Designing a minibinder against a DUF3303 family protein

Our target was a DUF3303 family protein from a Saprospiraceae bacterium, or possibly one domain of it. Its binding site combined helix, strand and loop, with hydrophobic side chains lying among polar and acidic ones.

The target sequence: MTFLVIEKFNKDKIKLLYQRLEKEGRLMPEGIEYISSWIDIDITTCYQIVKGANIGQIQEWLTRWAGFAEFEIIPVIDSATASKIVLSEESQELKFC

The starting design, a minibinder of 63 residues: SIKRYIENAMLIRYAQRIGKELSPELKVILYRYLDGLMADEGLTAEEIAAKVKAKVEELKAAQ

Predicted structure:
Amino acid sequence: MTFLVIEKFNKDKIKLLYQRLEKEGRLMPEGIEYISSWIDIDITTCYQIVKGANIGQIQEWLTRWAGFAEFEIIPVIDSATASKIVLSEESQELKFC
Amino acid sequence: SIKRYIENAMLIRYAQRIGKELSPELKVILYRYLDGLMADEGLTAEEIAAKVKAKVEELKAAQ
């Protein structure tokens, strides 16, 4: 499953976060694949795309960064998959909230 | 299937919303529990959601 991880930085710890990242890397456990990350120009929020087999491994990873940011984990799909869902017979039976 | 993927995605979002105030360590417990439920093809999304809600209530009481 592909996840968007939204990371709202603790502004008092941004420098420490980037120092740790440079020194130790992302500290991802085995089974998580880094895809990409994008930070807003004001350096307040990171939008990170990862692949993982399960949500428990994602949370284990984020626990290593507790206190540096607040995290939200969003399962995502690519645009081709979204088009298939929207246009398919199966999507007519699904209830989106 | 796409339907199962969407249901699992909705369950993940649900668990995050109701477990928001749990400690990081308790979130690991909750999310591993959810992973096991989502792997059980004998459970419906509605059954999984009910089990997740009960688990969050249990973990909140222990916190």

The binder's first helix lay over the target's strands, around Ile73 and Pro75, and reached toward Ile85 and Leu94. Its second helix faced the target's helical stretch from Ile55 to Thr63. Every structure here was predicted, and every verdict on binding came from scoring those predicted interfaces, not from measurement. Each round made one or more swaps in the best design so far and was compared with it.

Round 1. We began with E25V in the binder's second helix, where Glu25 only grazed the target's Thr63. The modelled interaction stayed about the same. Valine found no steady partner, suggesting that this position contributed little, and the swap was not kept.

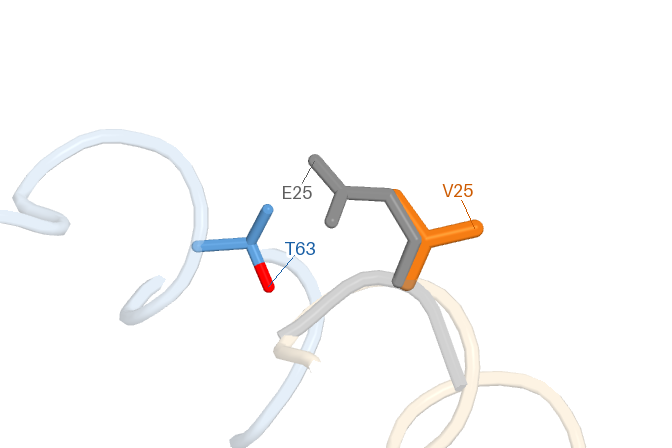
E25V beside the target's Thr63, with the old side chain in gray, the new one in orange and target residues in blue. The close-ups each come from a single predicted structure, whose polar contacts are dashed; the text goes by what most predictions agree on, which may be fewer bonds.

Round 2. Q16F replaced a first-helix glutamine that rested against the target's Ile73 and hydrogen-bonded to its backbone. This weakened the modelled interaction. Phenylalanine leaned on the target's Glu72 instead, and the binder lost contact with the target's Met1. The ring could offer no such hydrogen bond, which probably mattered.

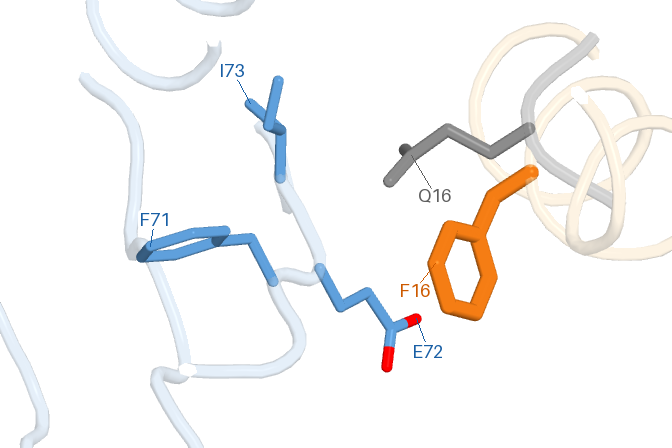
Q16F with the target's Phe71, Glu72 and Ile73.

Round 3. Near the start of the first helix, I2E changed a residue that touched the target's Ile85. The modelled interaction got weaker. Glutamate formed a salt bridge with the target's Lys84, but the Ile85 contact disappeared, as did others farther along the binder. An exposed charge pair was apparently poor payment for hydrophobic contact.

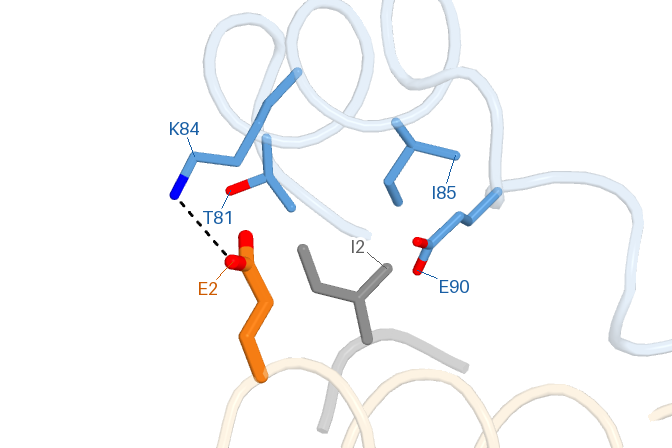
I2E with the target's Thr81, Lys84, Ile85 and Glu90.

Round 4. With Q16R we returned to the glutamine bonded to the backbone of the target's Ile73. The modelled interaction became far weaker, and the binder could not be placed with confidence. That left no contacts to interpret, although arginine may have been too long for a spot that glutamine fitted.

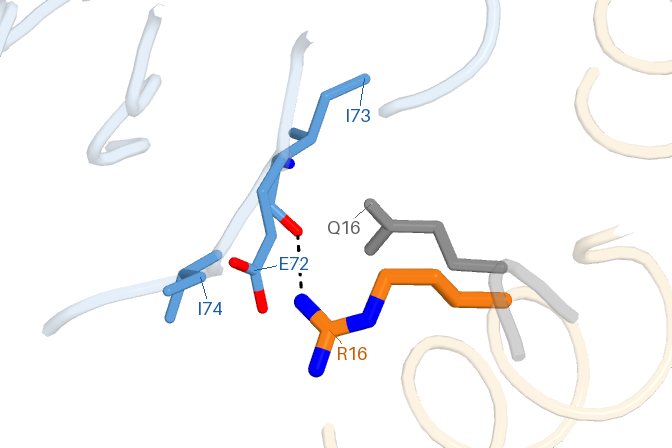
Q16R with the target's Glu72, Ile73 and Ile74.

Round 5. Q16Y put tyrosine in place of that same partner of the target's Ile73. The result was a weaker modelled interaction. Like phenylalanine, tyrosine settled against the target's Glu72, and its hydroxyl did not recover the backbone bond. Polarity alone seemed insufficient without the right reach and geometry.

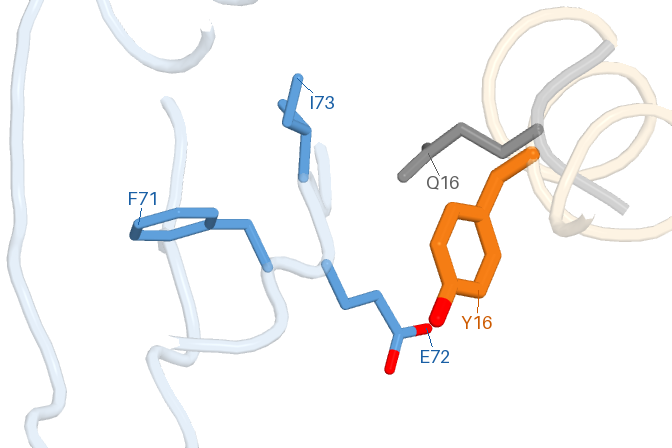
Q16Y with the target's Phe71, Glu72 and Ile73.

Round 6. Next came I12R+Q16F. The binder's Ile12 sat among the target's Met1, Phe3, Ile55 and Pro75, while Gln16 held the target's Ile73. The modelled interaction weakened drastically, and no reliable binding arrangement emerged. Since Q16F alone had cost less, pushing a charge into that hydrophobic patch probably added to the damage.

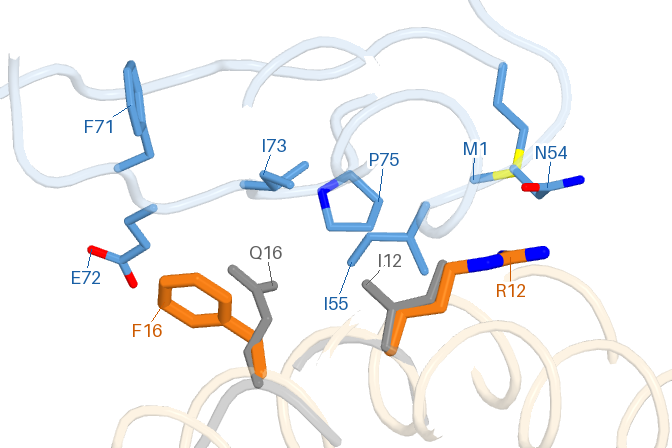
I12R+Q16F with target residues including Met1, Ile55, Ile73 and Pro75.

Round 7. Y5I removed a first-helix tyrosine that touched the target's Met1 and Ile77 and hydrogen-bonded to the backbone of its Val76. The modelled interaction hardly changed. Isoleucine made no lasting contact, so the tyrosine's contacts were perhaps worth less than they looked. The starting design remained the best so far.

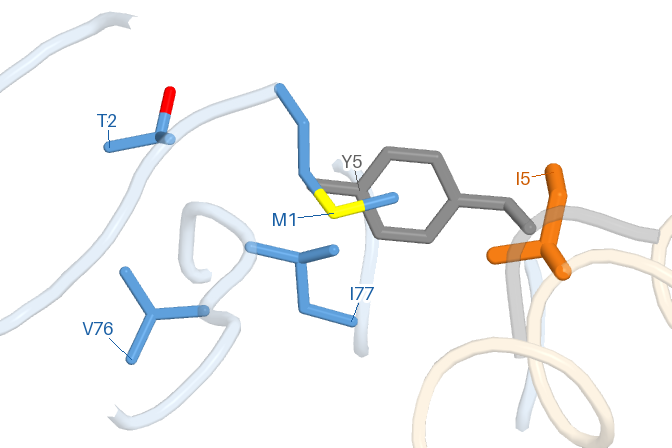
Y5I with the target's Met1, Thr2, Val76 and Ile77.

Round 8. P24S+R32H altered the second helix, where Pro24 touched the target's Thr63 and Arg32 formed a salt bridge with its Glu60. The modelled interaction got stronger, and both swaps were carried forward. Serine kept the Thr63 contact and added a hydrogen bond to the target's Gln59. Histidine lay against the target's Gly56 and hydrogen-bonded to Glu60. Compact polar side chains may have suited this helix face, but neither swap could be credited alone.

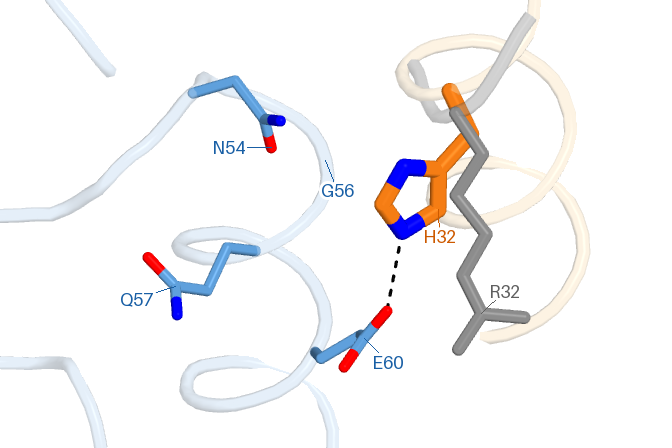
R32H with the target's Asn54, Gly56, Gln57 and Glu60.

Round 9. In Y31L, the outgoing second-helix tyrosine lay against the target's Ile55 and Gln59. Here the modelled interaction weakened. Leucine reached the same partners, so the contacts did not explain the loss, though a broad ring may have covered that surface more fully.

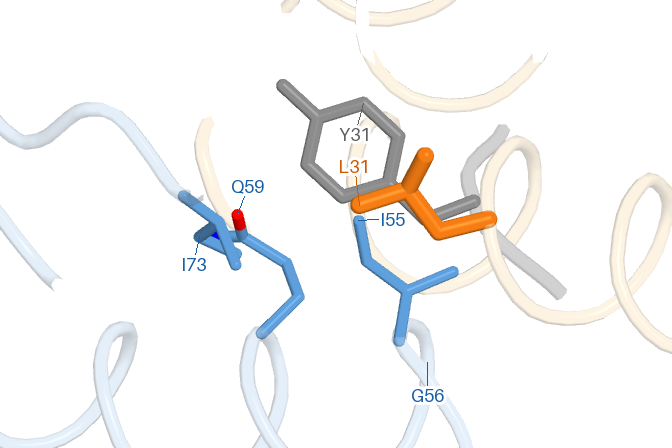
Y31L with the target's Ile55, Gly56, Gln59 and Ile73.

Round 10. S24V+Y31V changed the binder's Ser24, which met the target's Gln59 and Thr63, and Tyr31, which met Ile55 and Gln59. A much weaker modelled interaction followed. The binder shifted, Val24 could not hydrogen-bond to Gln59, and the binder's Lys27 and Val28 lost their contacts. Losing both the bond and the ring probably loosened the second helix's fit.

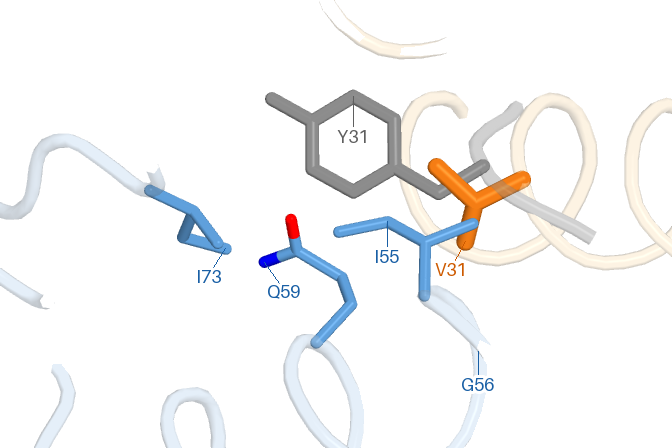
Y31V with the target's Ile55, Gly56, Gln59 and Ile73.

Round 11. R13H+D35Q involved both helices. The binder's Arg13 by now only brushed the target's Glu72 and Ile74, while Asp35 touched the target's Asn54 and hydrogen-bonded to the backbone of Gly56. The modelled interaction came out weaker. Histidine remained marginal, and glutamine bonded to the backbone of the target's Ile55 instead. Aspartate's charge may have suited the exposed backbone at that helix's start, but the swaps were not separated.

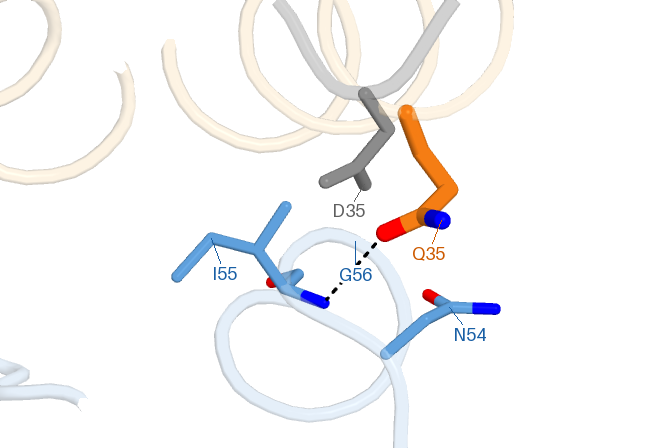
D35Q with the target's Asn54, Ile55 and Gly56.

Round 12. Y5M revisited the binder's Tyr5, which at this stage touched only the target's Ile77. The modelled interaction strengthened, making this the best design so far. Yet methionine merely skimmed the target's Ile85, so its contacts did not account for the gain. A flexible chain may have let the helix settle better than either tyrosine or branched isoleucine did.

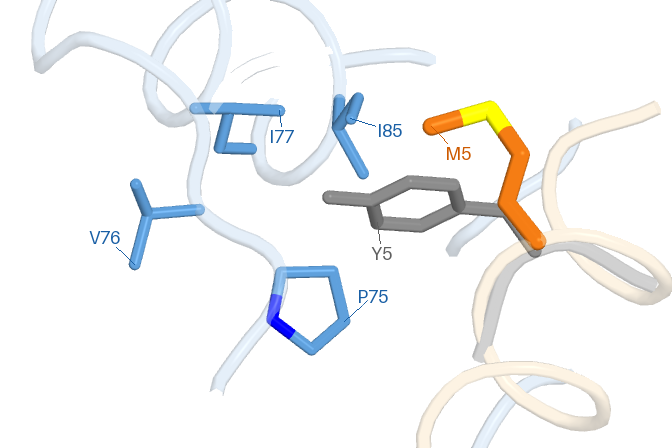
Y5M with the target's Pro75, Val76, Ile77 and Ile85.

Round 13. In I6Y+K27L, the binder's Ile6 had rested on the target's Phe96, and Lys27 on its Gln59. The modelled interaction was much weaker. Leucine still reached Gln59, but tyrosine had no stable contact, and the binder's Gln16 no longer lay against the target's Ile73. The larger ring may have fitted poorly, though either swap could have been responsible.

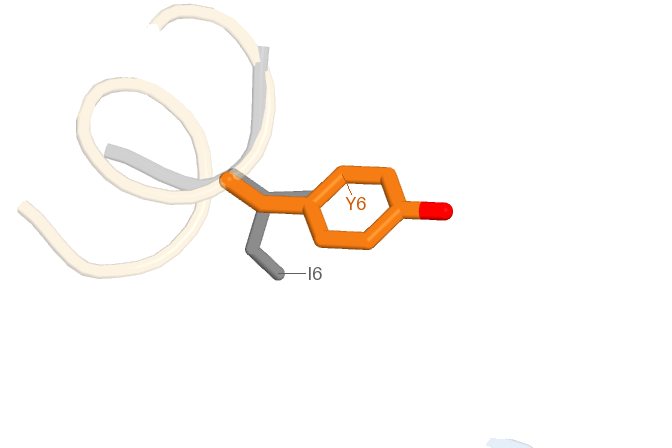
I6Y, with the old binder laid onto the new pose and no target residue near enough to be drawn.

Round 14. I2V shortened a binder side chain that now touched the target's Ile85, Glu90 and Leu94. There was no clear change in the modelled interaction. Valine lost Leu94 but kept the others, and its backbone hydrogen-bonded to Glu90. A smaller hydrophobic residue seemed adequate here, though isoleucine stayed.

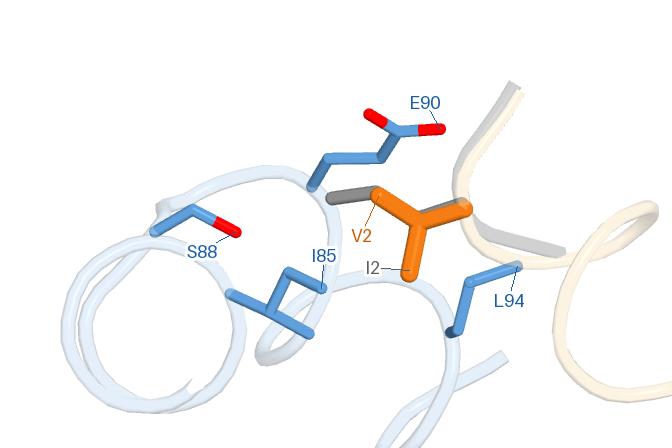
I2V with the target's Ile85, Ser88, Glu90 and Leu94.

Round 15. K27D+Y31F changed two binder residues touching the target's Gln59, with Tyr31 also reaching its Ile55 and Ile73. The modelled interaction weakened sharply. The binder moved, aspartate made no consistent contact, and phenylalanine lost Ile73. A short acid near the target's Glu60 may have been unwelcome, or the tyrosine hydroxyl may have mattered.

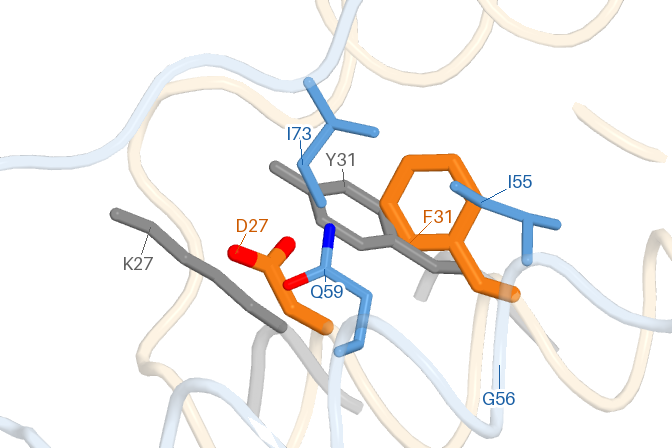
K27D+Y31F with the target's Ile55, Gly56, Gln59 and Ile73.

Round 16. S24R+H32R replaced the binder's Ser24 and His32, hydrogen-bonded to the target's Gln59 and Glu60 respectively. This left the modelled interaction far weaker. In a shifted pose, Arg24 touched the target's Thr63 and Ala66, and Arg32 restored the Glu60 salt bridge, but the Gln59 bond and Gly56 contact were gone. Long side chains may have prevented a close approach.

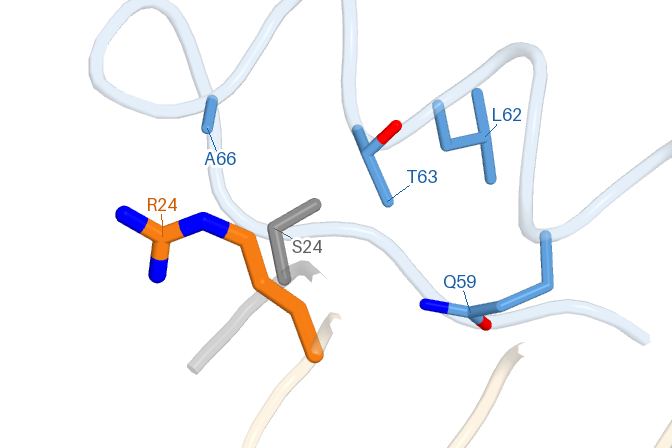
S24R with the target's Gln59, Leu62, Thr63 and Ala66.

Round 17. E25A+Y31Q exchanged the binder's Glu25, on the fringe of the target's Thr63, and Tyr31, against its Ile55, Gln59 and Ile73. The modelled interaction grew much weaker. The pose changed, alanine had no steady partner, and glutamine missed Ile73. Because position 25 had tolerated valine, the lost ring was the likelier cause.

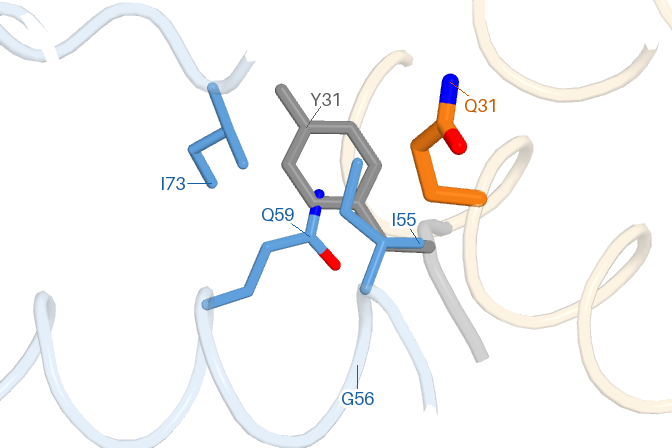
Y31Q with the target's Ile55, Gly56, Gln59 and Ile73.

Round 18. M5A+Q16A trimmed the binder's Met5, which skimmed the target's Ile85, and Gln16, which touched its Ile55 and Ile73 and bonded to the latter's backbone. The modelled interaction became far weaker. Neither alanine held a contact, and the binder shifted. This fitted the earlier losses at position 16, although removing methionine may also have contributed.

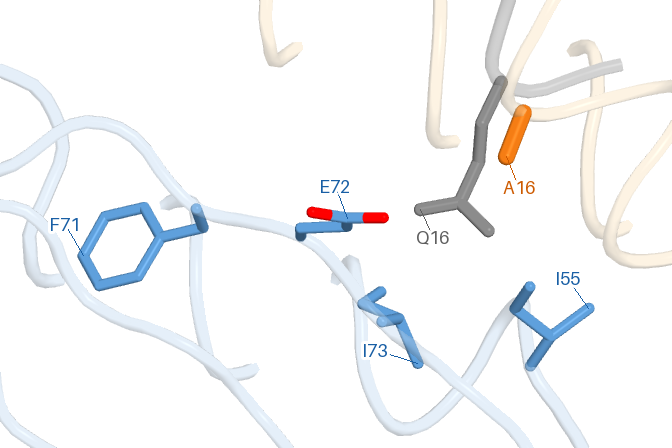
Q16A with the target's Ile55, Phe71, Glu72 and Ile73.

Round 19. I12M changed the first-helix residue lying against the target's Ile55 and Pro75. The modelled interaction got stronger, and the swap was kept. Methionine had the same partners, so no new contact explained the gain. Its unbranched chain perhaps moulded better to the hydrophobic patch.

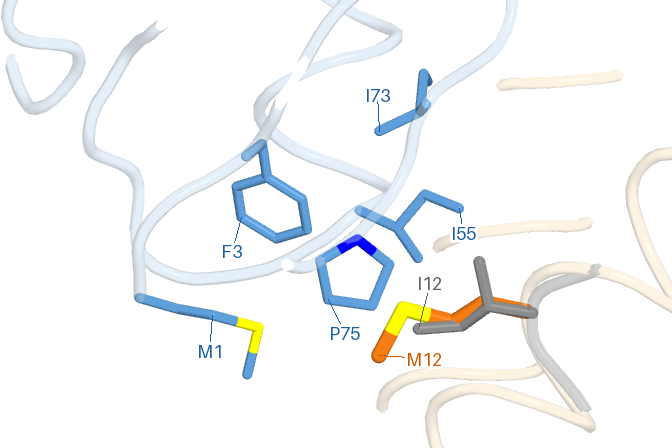
I12M with the target's Met1, Phe3, Ile55, Ile73 and Pro75.

The best design overall carried Y5M+I12M+P24S+R32H. Its interface was confidently predicted, and its modelled interaction was far stronger than the starting design's.

The final sequence: SIKRMIENAMLMRYAQRIGKELSSELKVILYHYLDGLMADEGLTAEEIAAKVKAKVEELKAAQ

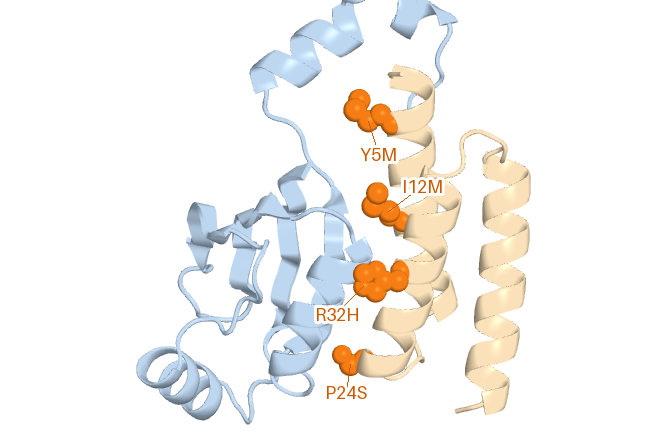
The whole final complex, with the target in pale blue, the binder in pale orange and side chains that differ from the start as orange spheres.

So what did this target want from a binder? On the first helix, the predictions favored glutamine at position 16, bonded to the backbone of the target's Ile73, and methionine at 12, over its Ile55 and Pro75. They favored isoleucine or valine at 2, against the target's Ile85, and methionine at 5, despite its slight contact. Ile6, on the target's Phe96, stayed but was never tested alone.

On the second helix, the predictions favored tyrosine at 31, spanning the target's Ile55, Gln59 and Ile73. They also favored serine at 24 together with histidine at 32, hydrogen-bonded to the target's Gln59 and Glu60. Lys27 and Asp35 were retained on less direct evidence, since each was only swapped as part of a pair.

The changes to avoid, by these predictions, were rings or arginine at 16, smaller side chains at 31, glutamate at 2, paired arginines at 24 and 32, and probably a charge at 12. Overall, they favored snug hydrophobic contact and well-placed hydrogen bonds over added salt bridges.